User: The target is an ATP synthase F1 complex delta/epsilon subunit N-terminal domain-containing protein from Chloroflexota.

Target sequence: MATEPIHLVVLTPSEVLLASSQVKQVHAHLADGGSIGILPRHAPLIAETVAAPLTYVDEQGRHTLELEPGILHIDRSGVTVLTSGRSHPAQAAQSPVEQADS

Starting nanobody, numbered sequentially: QVQLVESGGGLVQPGGSLRLSCAASGRGGSLSNFIVLAWFRQAPGQGLEAVATISSSEGPTYYADSVKGRFTISRDNSKNTLYLQMNSLRAEDTAVYYCAAVDSSYPPRSYWGQGTLVTVSS

Co-folded model of the target and the binder:
Amino acid sequence: MATEPIHLVVLTPSEVLLASSQVKQVHAHLADGGSIGILPRHAPLIAETVAAPLTYVDEQGRHTLELEPGILHIDRSGVTVLTSGRSHPAQAAQSPVEQADS
Amino acid sequence: QVQLVESGGGLVQPGGSLRLSCAASGRGGSLSNFIVLAWFRQAPGQGLEAVATISSSEGPTYYADSVKGRFTISRDNSKNTLYLQMNSLRAEDTAVYYCAAVDSSYPPRSYWGQGTLVTVSS
């Protein structure tokens, strides 16, 4: 039984928090009060997520990212989550990095 | 190789309107090649906030609650440009606005513009 994995990407404006091509399933909490379990070949979808854990399973086991509210996008290339960042009080990961600004 | 360039920012009074543009260029920079196009913003002293998102397919758009009913994301593939129409602007909308895109490569790449400043002040 050959089941292709999910390509999961979690993105903020400043960085990619997670990119994995070996994900077997994803679970997310939606703004409508429900949740969604995503397996390979899931139908296309865009939905709003809430401040809640994003859970995924890969070869290493079950993992959880605590995320701010965002957008979940599913298409044939994979699962993309856009969020402002991780939900934790000590980190400001979106702070602009100095680059060639003059 | 893909470049995103924002324009249209400026100073505007509360209640006013602005239209931001994000022009894409370079090899692979056709809007139809991206799986996600988005506007983000960063207010002074704040983290980045997702404002609006549009997919490359015929899918729905998404808006942050703080901008629903006031902002409209759109695109014009013939001009290879993403837009954000901002109406009924408020002081809290003051921020640098960034255009972002995610391509369909493996692993996906993200591309970001340099940002355009919007200041809403009386």

Model: All structures and effects on binding here are computed rather than measured, with outcomes reflecting how a structure predictor rates the interface.

User: What does V36F do in the binder's CDR1?

Model: V36 rests against target H73. The mutant ranks better and becomes the reference. Phenylalanine keeps that contact and reaches target T80 and L82, probably covering these strands more fully, while binder W112 also gains L82.

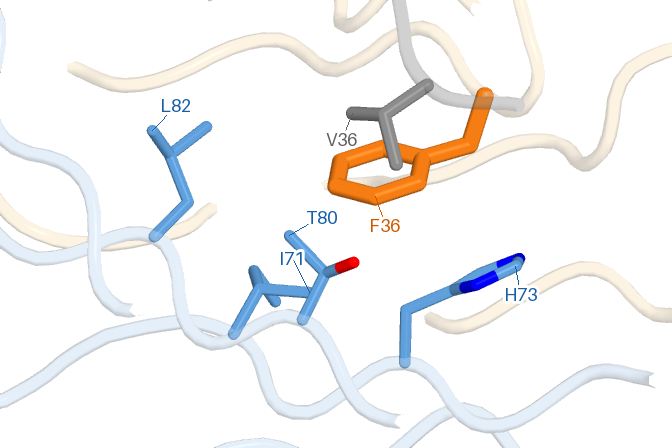
V36F beside target I71, H73, T80 and L82, with the old side chain gray, the new orange and target residues blue. Throughout, dashed lines are the polar contacts of just the one model drawn; a bond that most other predictions lack is treated as absent in the text.

User: And A100E, in CDR3?

Model: A100 only grazes target L82. The substitution is predicted to be very damaging, and the binder cannot be placed reliably. A larger, charged side chain probably fits poorly beside that leucine.

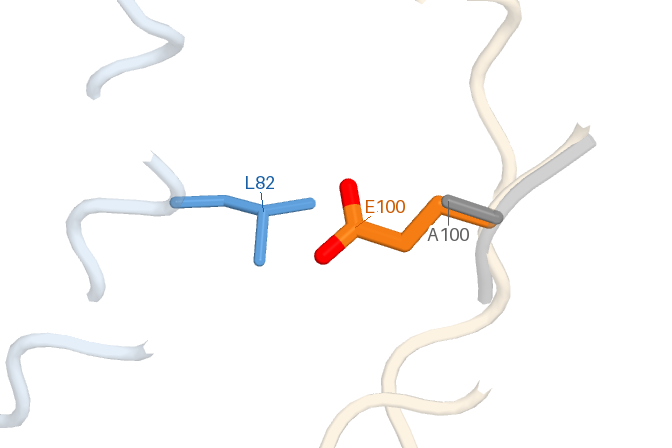
A100E laid onto the reference pose, near target L82.

User: What about V102M, in the same loop?

Model: V102 sits against target L11 and L82. Methionine ranks far worse, leaving no dependable pose. It is hydrophobic too, so its length or shape may be the problem.

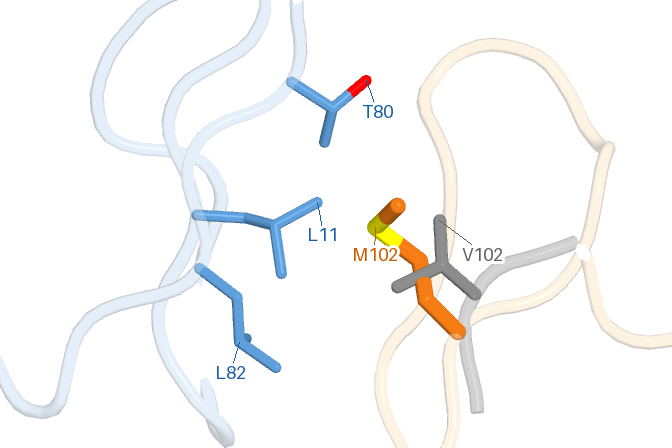
V102M with target L11, T80 and L82.

User: How does P60I fare in CDR2?

Model: P60 touches target I46. This substitution is predicted to strengthen binding greatly and is carried forward. Isoleucine spans target P44, L45 and I46. The gain could come from that packing or from lifting proline's constraint on the backbone.

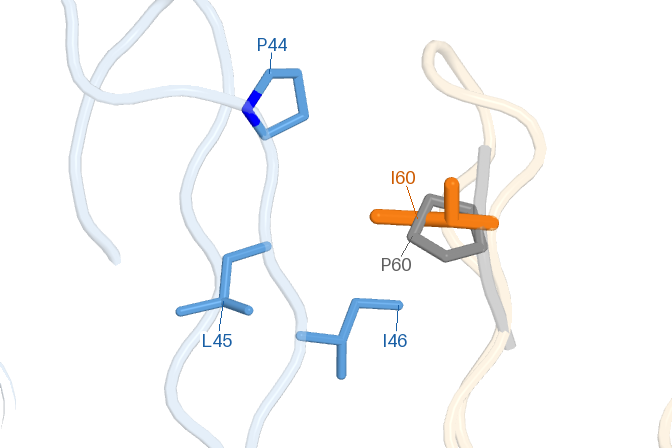
P60I beside target P44, L45 and I46.

User: What happens with Y106F in CDR3?

Model: In the reference, Y106 just brushes target H7. The mutant ranks about the same and is not kept. Phenylalanine lies against that histidine, and the hydroxyl appears dispensable.

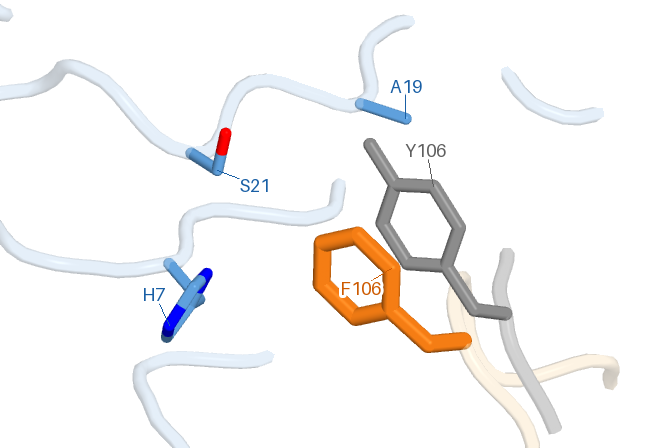
Y106F with target H7, A19 and S21.

User: And S55Q in CDR2?

Model: S55 hydrogen-bonds to target H73. Glutamine is far inferior by the score. It loses the bond and only skims target I46 and H73, probably being too long to position its polar end as serine does.

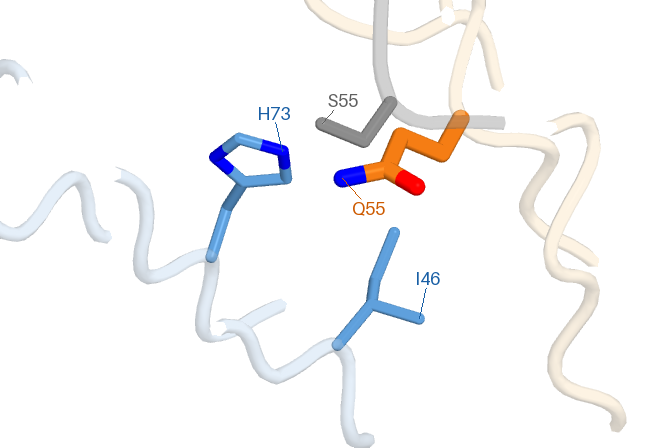
S55Q near target I46 and H73.

User: What does S110Q do in CDR3?

Model: S110 hydrogen-bonds to the backbone of target T12. The substitution is predicted to weaken binding sharply. Yet glutamine keeps that bond, adds one to the backbone of target E15 and meets target L11, so the contacts do not explain the result.

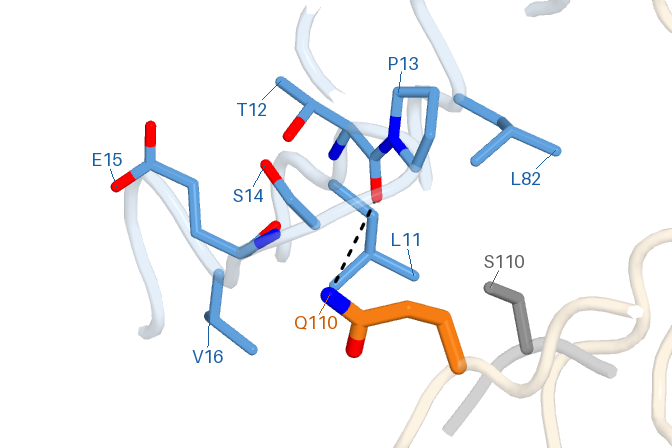
S110Q alongside target L11 through V16, and L82.

User: How about P108W, also in CDR3?

Model: P108 leans on target V9. Tryptophan is predicted to be tolerated, with no clear gain, so proline stays. The larger ring covers target H7, V9 and A19, but extra contact here seems to count for little.

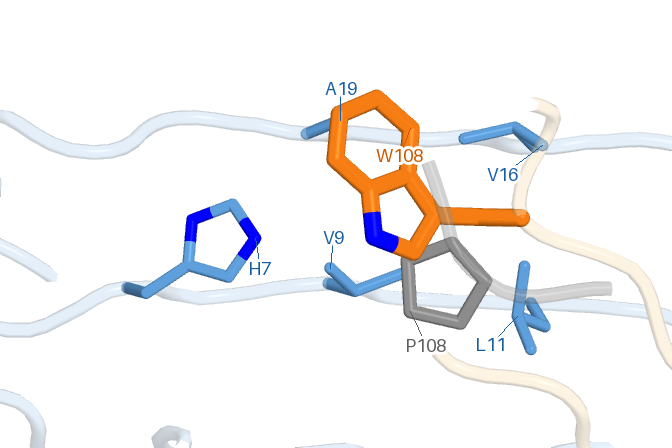
P108W with target H7, V9, L11, V16 and A19.

User: What follows from E58G in CDR2?

Model: E58 touches target P44 and forms a salt bridge with target R76. The mutant ranks worse. Glycine makes no lasting contact, and binder S55 loses its bond to target H73. Both the lost charge pair and a looser loop could contribute.

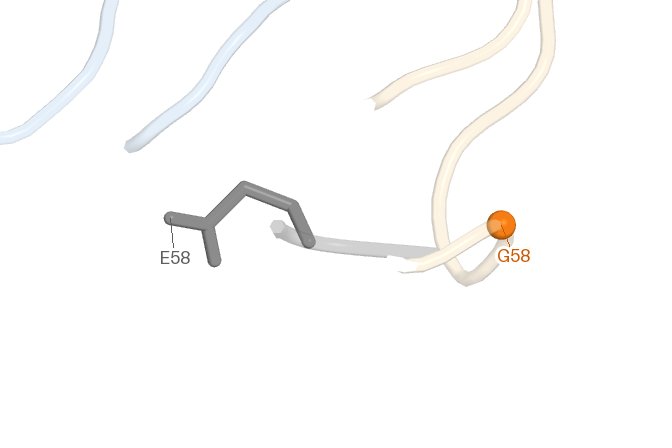
E58G with the reference binder laid onto the new pose, and no target residue near enough to draw.

User: And F36N in CDR1?

Model: F36 now lies across target I71, H73, T80 and L82. Asparagine is predicted to be very harmful, and no trustworthy pose emerges. A small polar amide probably cannot replace the ring on this largely hydrophobic patch.

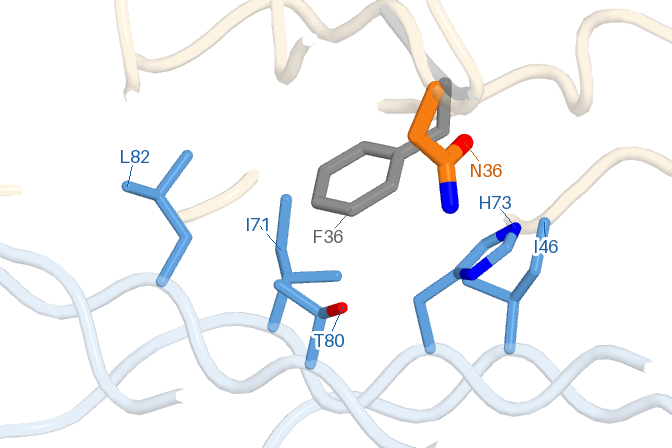
F36N laid onto the reference pose, with target I46, I71, H73, T80 and L82.

User: What about S104L in CDR3?

Model: S104 has no consistent partner on the target. Leucine is predicted to be advantageous, and this mutant becomes the reference. L104 reaches target V9, while binder P108 gains target V16, suggesting that a hydrophobic contact helps seat the loop.

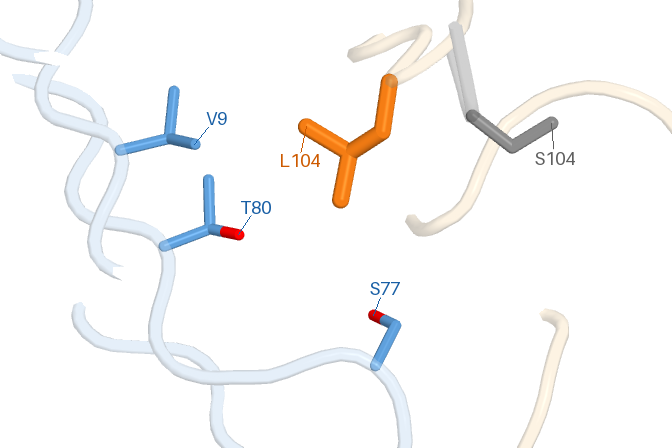
S104L near target V9, S77 and T80.

User: How does L104N compare?

Model: L104 rests on target V9. Asparagine is inferior by the score, so leucine stays. N104 holds no stable contact, and binder F36, A50 and V102 lose target I71, E48 and L82, respectively. Since the two side chains are similar in size, nonpolar character seems to be what matters.

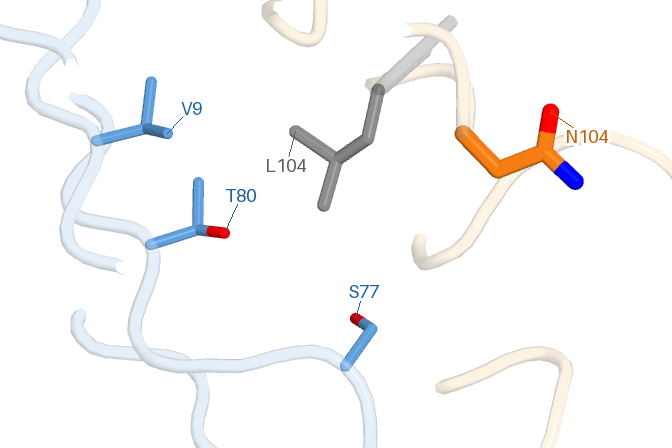
L104N near target V9, S77 and T80.

User: What does I35L do in CDR1?

Model: I35 contacts target H73 and D75. The mutant ranks level with the reference and is not adopted. Leucine keeps target H73 and trades D75 for T80, apparently an even exchange.

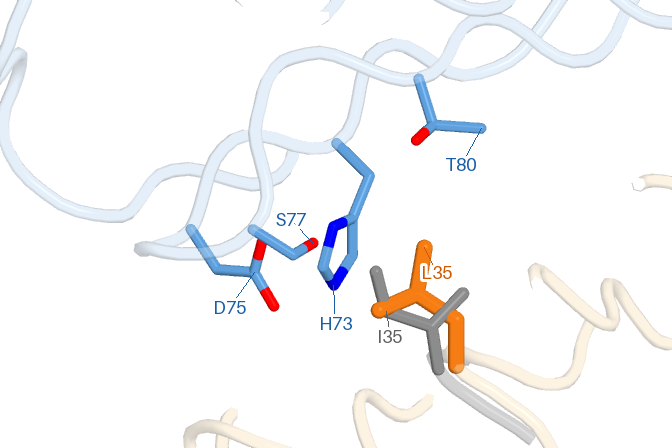
I35L with target H73, D75, S77 and T80.

User: And V102I in CDR3?

Model: V102 nestles against target L11 and L82. Isoleucine is predicted to weaken binding. It keeps both contacts, but binder P108 loses target V16. Even one added carbon may nudge the loop out of place.

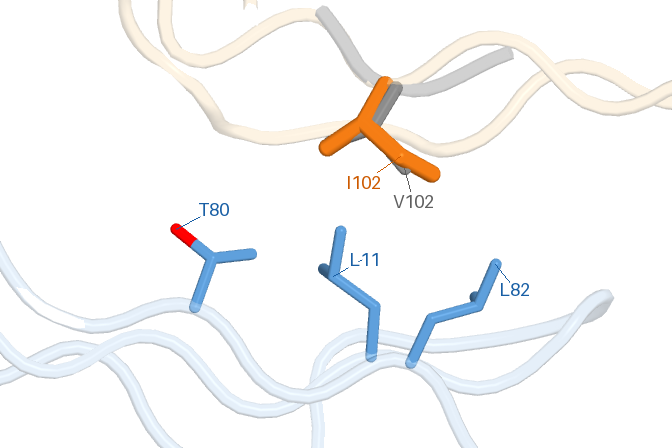
V102I beside target L11, T80 and L82.

User: How does I35V fare in CDR1?

Model: I35 still meets target H73 and D75. Valine is predicted to be harmless but offers no gain, so the reference stands. It only brushes those residues, suggesting that close packing here is not critical.

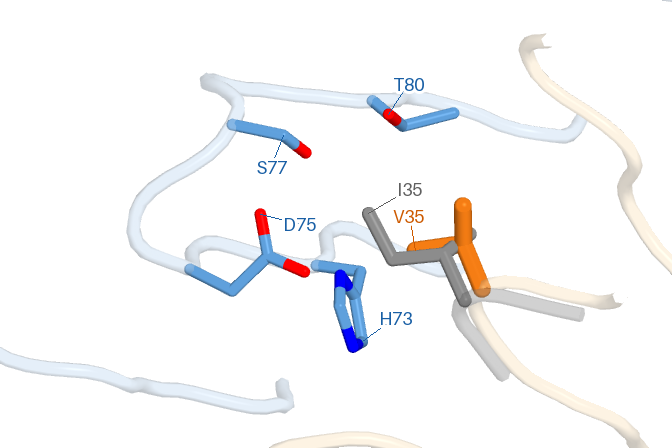
I35V with target H73, D75, S77 and T80.

User: What about V102D in CDR3?

Model: The valine's partners are target L11 and L82. Aspartate ranks far worse, and the binder's placement becomes uncertain. Burying a charge against these leucines would likely be costly.

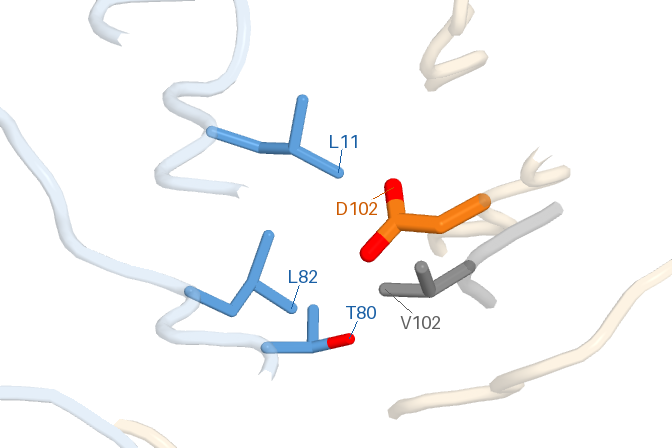
V102D beside target L11, T80 and L82.

User: What happens with I60T in CDR2?

Model: I60 covers target P44, L45 and I46. The mutant ranks about the same, and isoleucine is retained. Threonine makes only glancing contact with target I46, so the earlier gain may owe more to removing proline than to added packing.

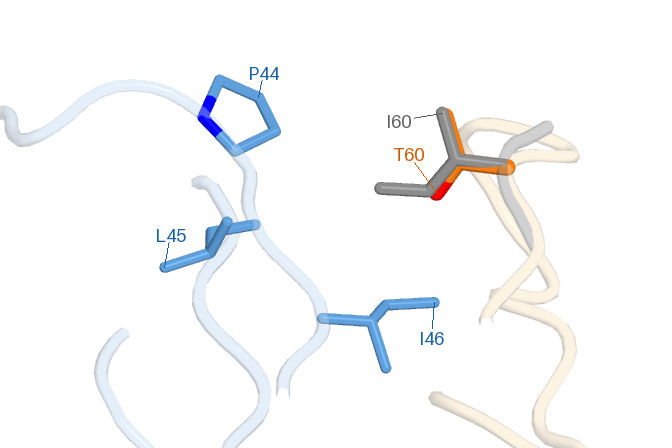
I60T beside target P44, L45 and I46.

User: And P108L in CDR3?

Model: P108 touches target V9 and V16. The substitution is predicted to be neutral and is not carried forward. Leucine meets the same residues, apparently doing the same job.

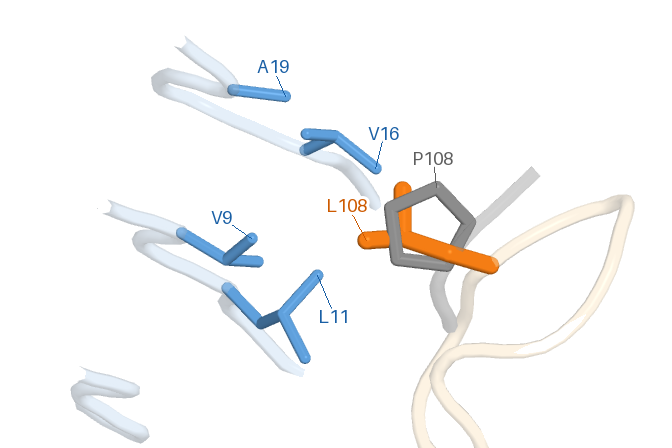
P108L with target V9, L11, V16 and A19.

User: Which design ranks best overall, and what does this target want from a binder?

Model: The design carrying V36F, P60I and S104L ranks far better than the start, with a confidently predicted interface.

Its sequence: QVQLVESGGGLVQPGGSLRLSCAASGRGGSLSNFIFLAWFRQAPGQGLEAVATISSSEGITYYADSVKGRFTISRDNSKNTLYLQMNSLRAEDTAVYYCAAVDLSYPPRSYWGQGTLVTVSS

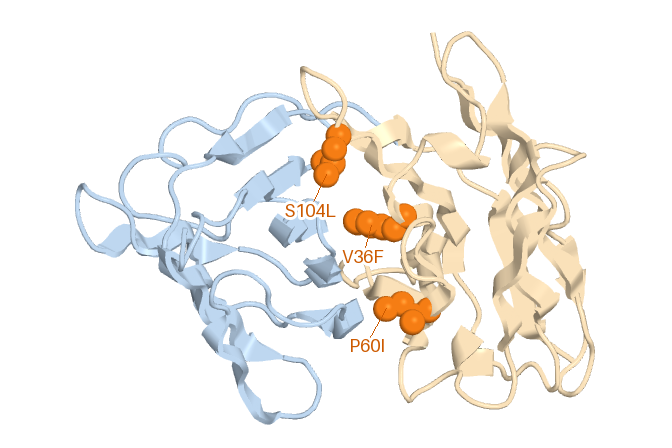
The whole complex, with the target pale blue, the binder pale orange and the V36F, P60I and S104L side chains as orange spheres.

The predictions favor hydrophobic cover for the target's strands. On the binder, that means an aromatic ring at 36 over target I71, H73, T80 and L82, a compact valine at 102 against target L11 and L82, and leucine at 104 on target V9. Binder F40 and W112 also meet target L82, and binder Y62 hydrogen-bonds to target E48, though no mutant tests them.

Around this patch, they favor serines at binder 55 and 110, bonding to target H73 and the T12 backbone, and glutamate over glycine at 58. The reason for that last preference is uncertain, since in the final model E58 lacks the salt bridge and sits near the like-charged target D75. Binder position 60 accepts isoleucine or threonine, while 35, 106 and 108 tolerate the substitutions tried.

The predictions argue against giving the binder proline at 60, acidic residues at 100 or 102, longer side chains at 102, asparagine at 36 or 104, or glutamine at 55 or 110.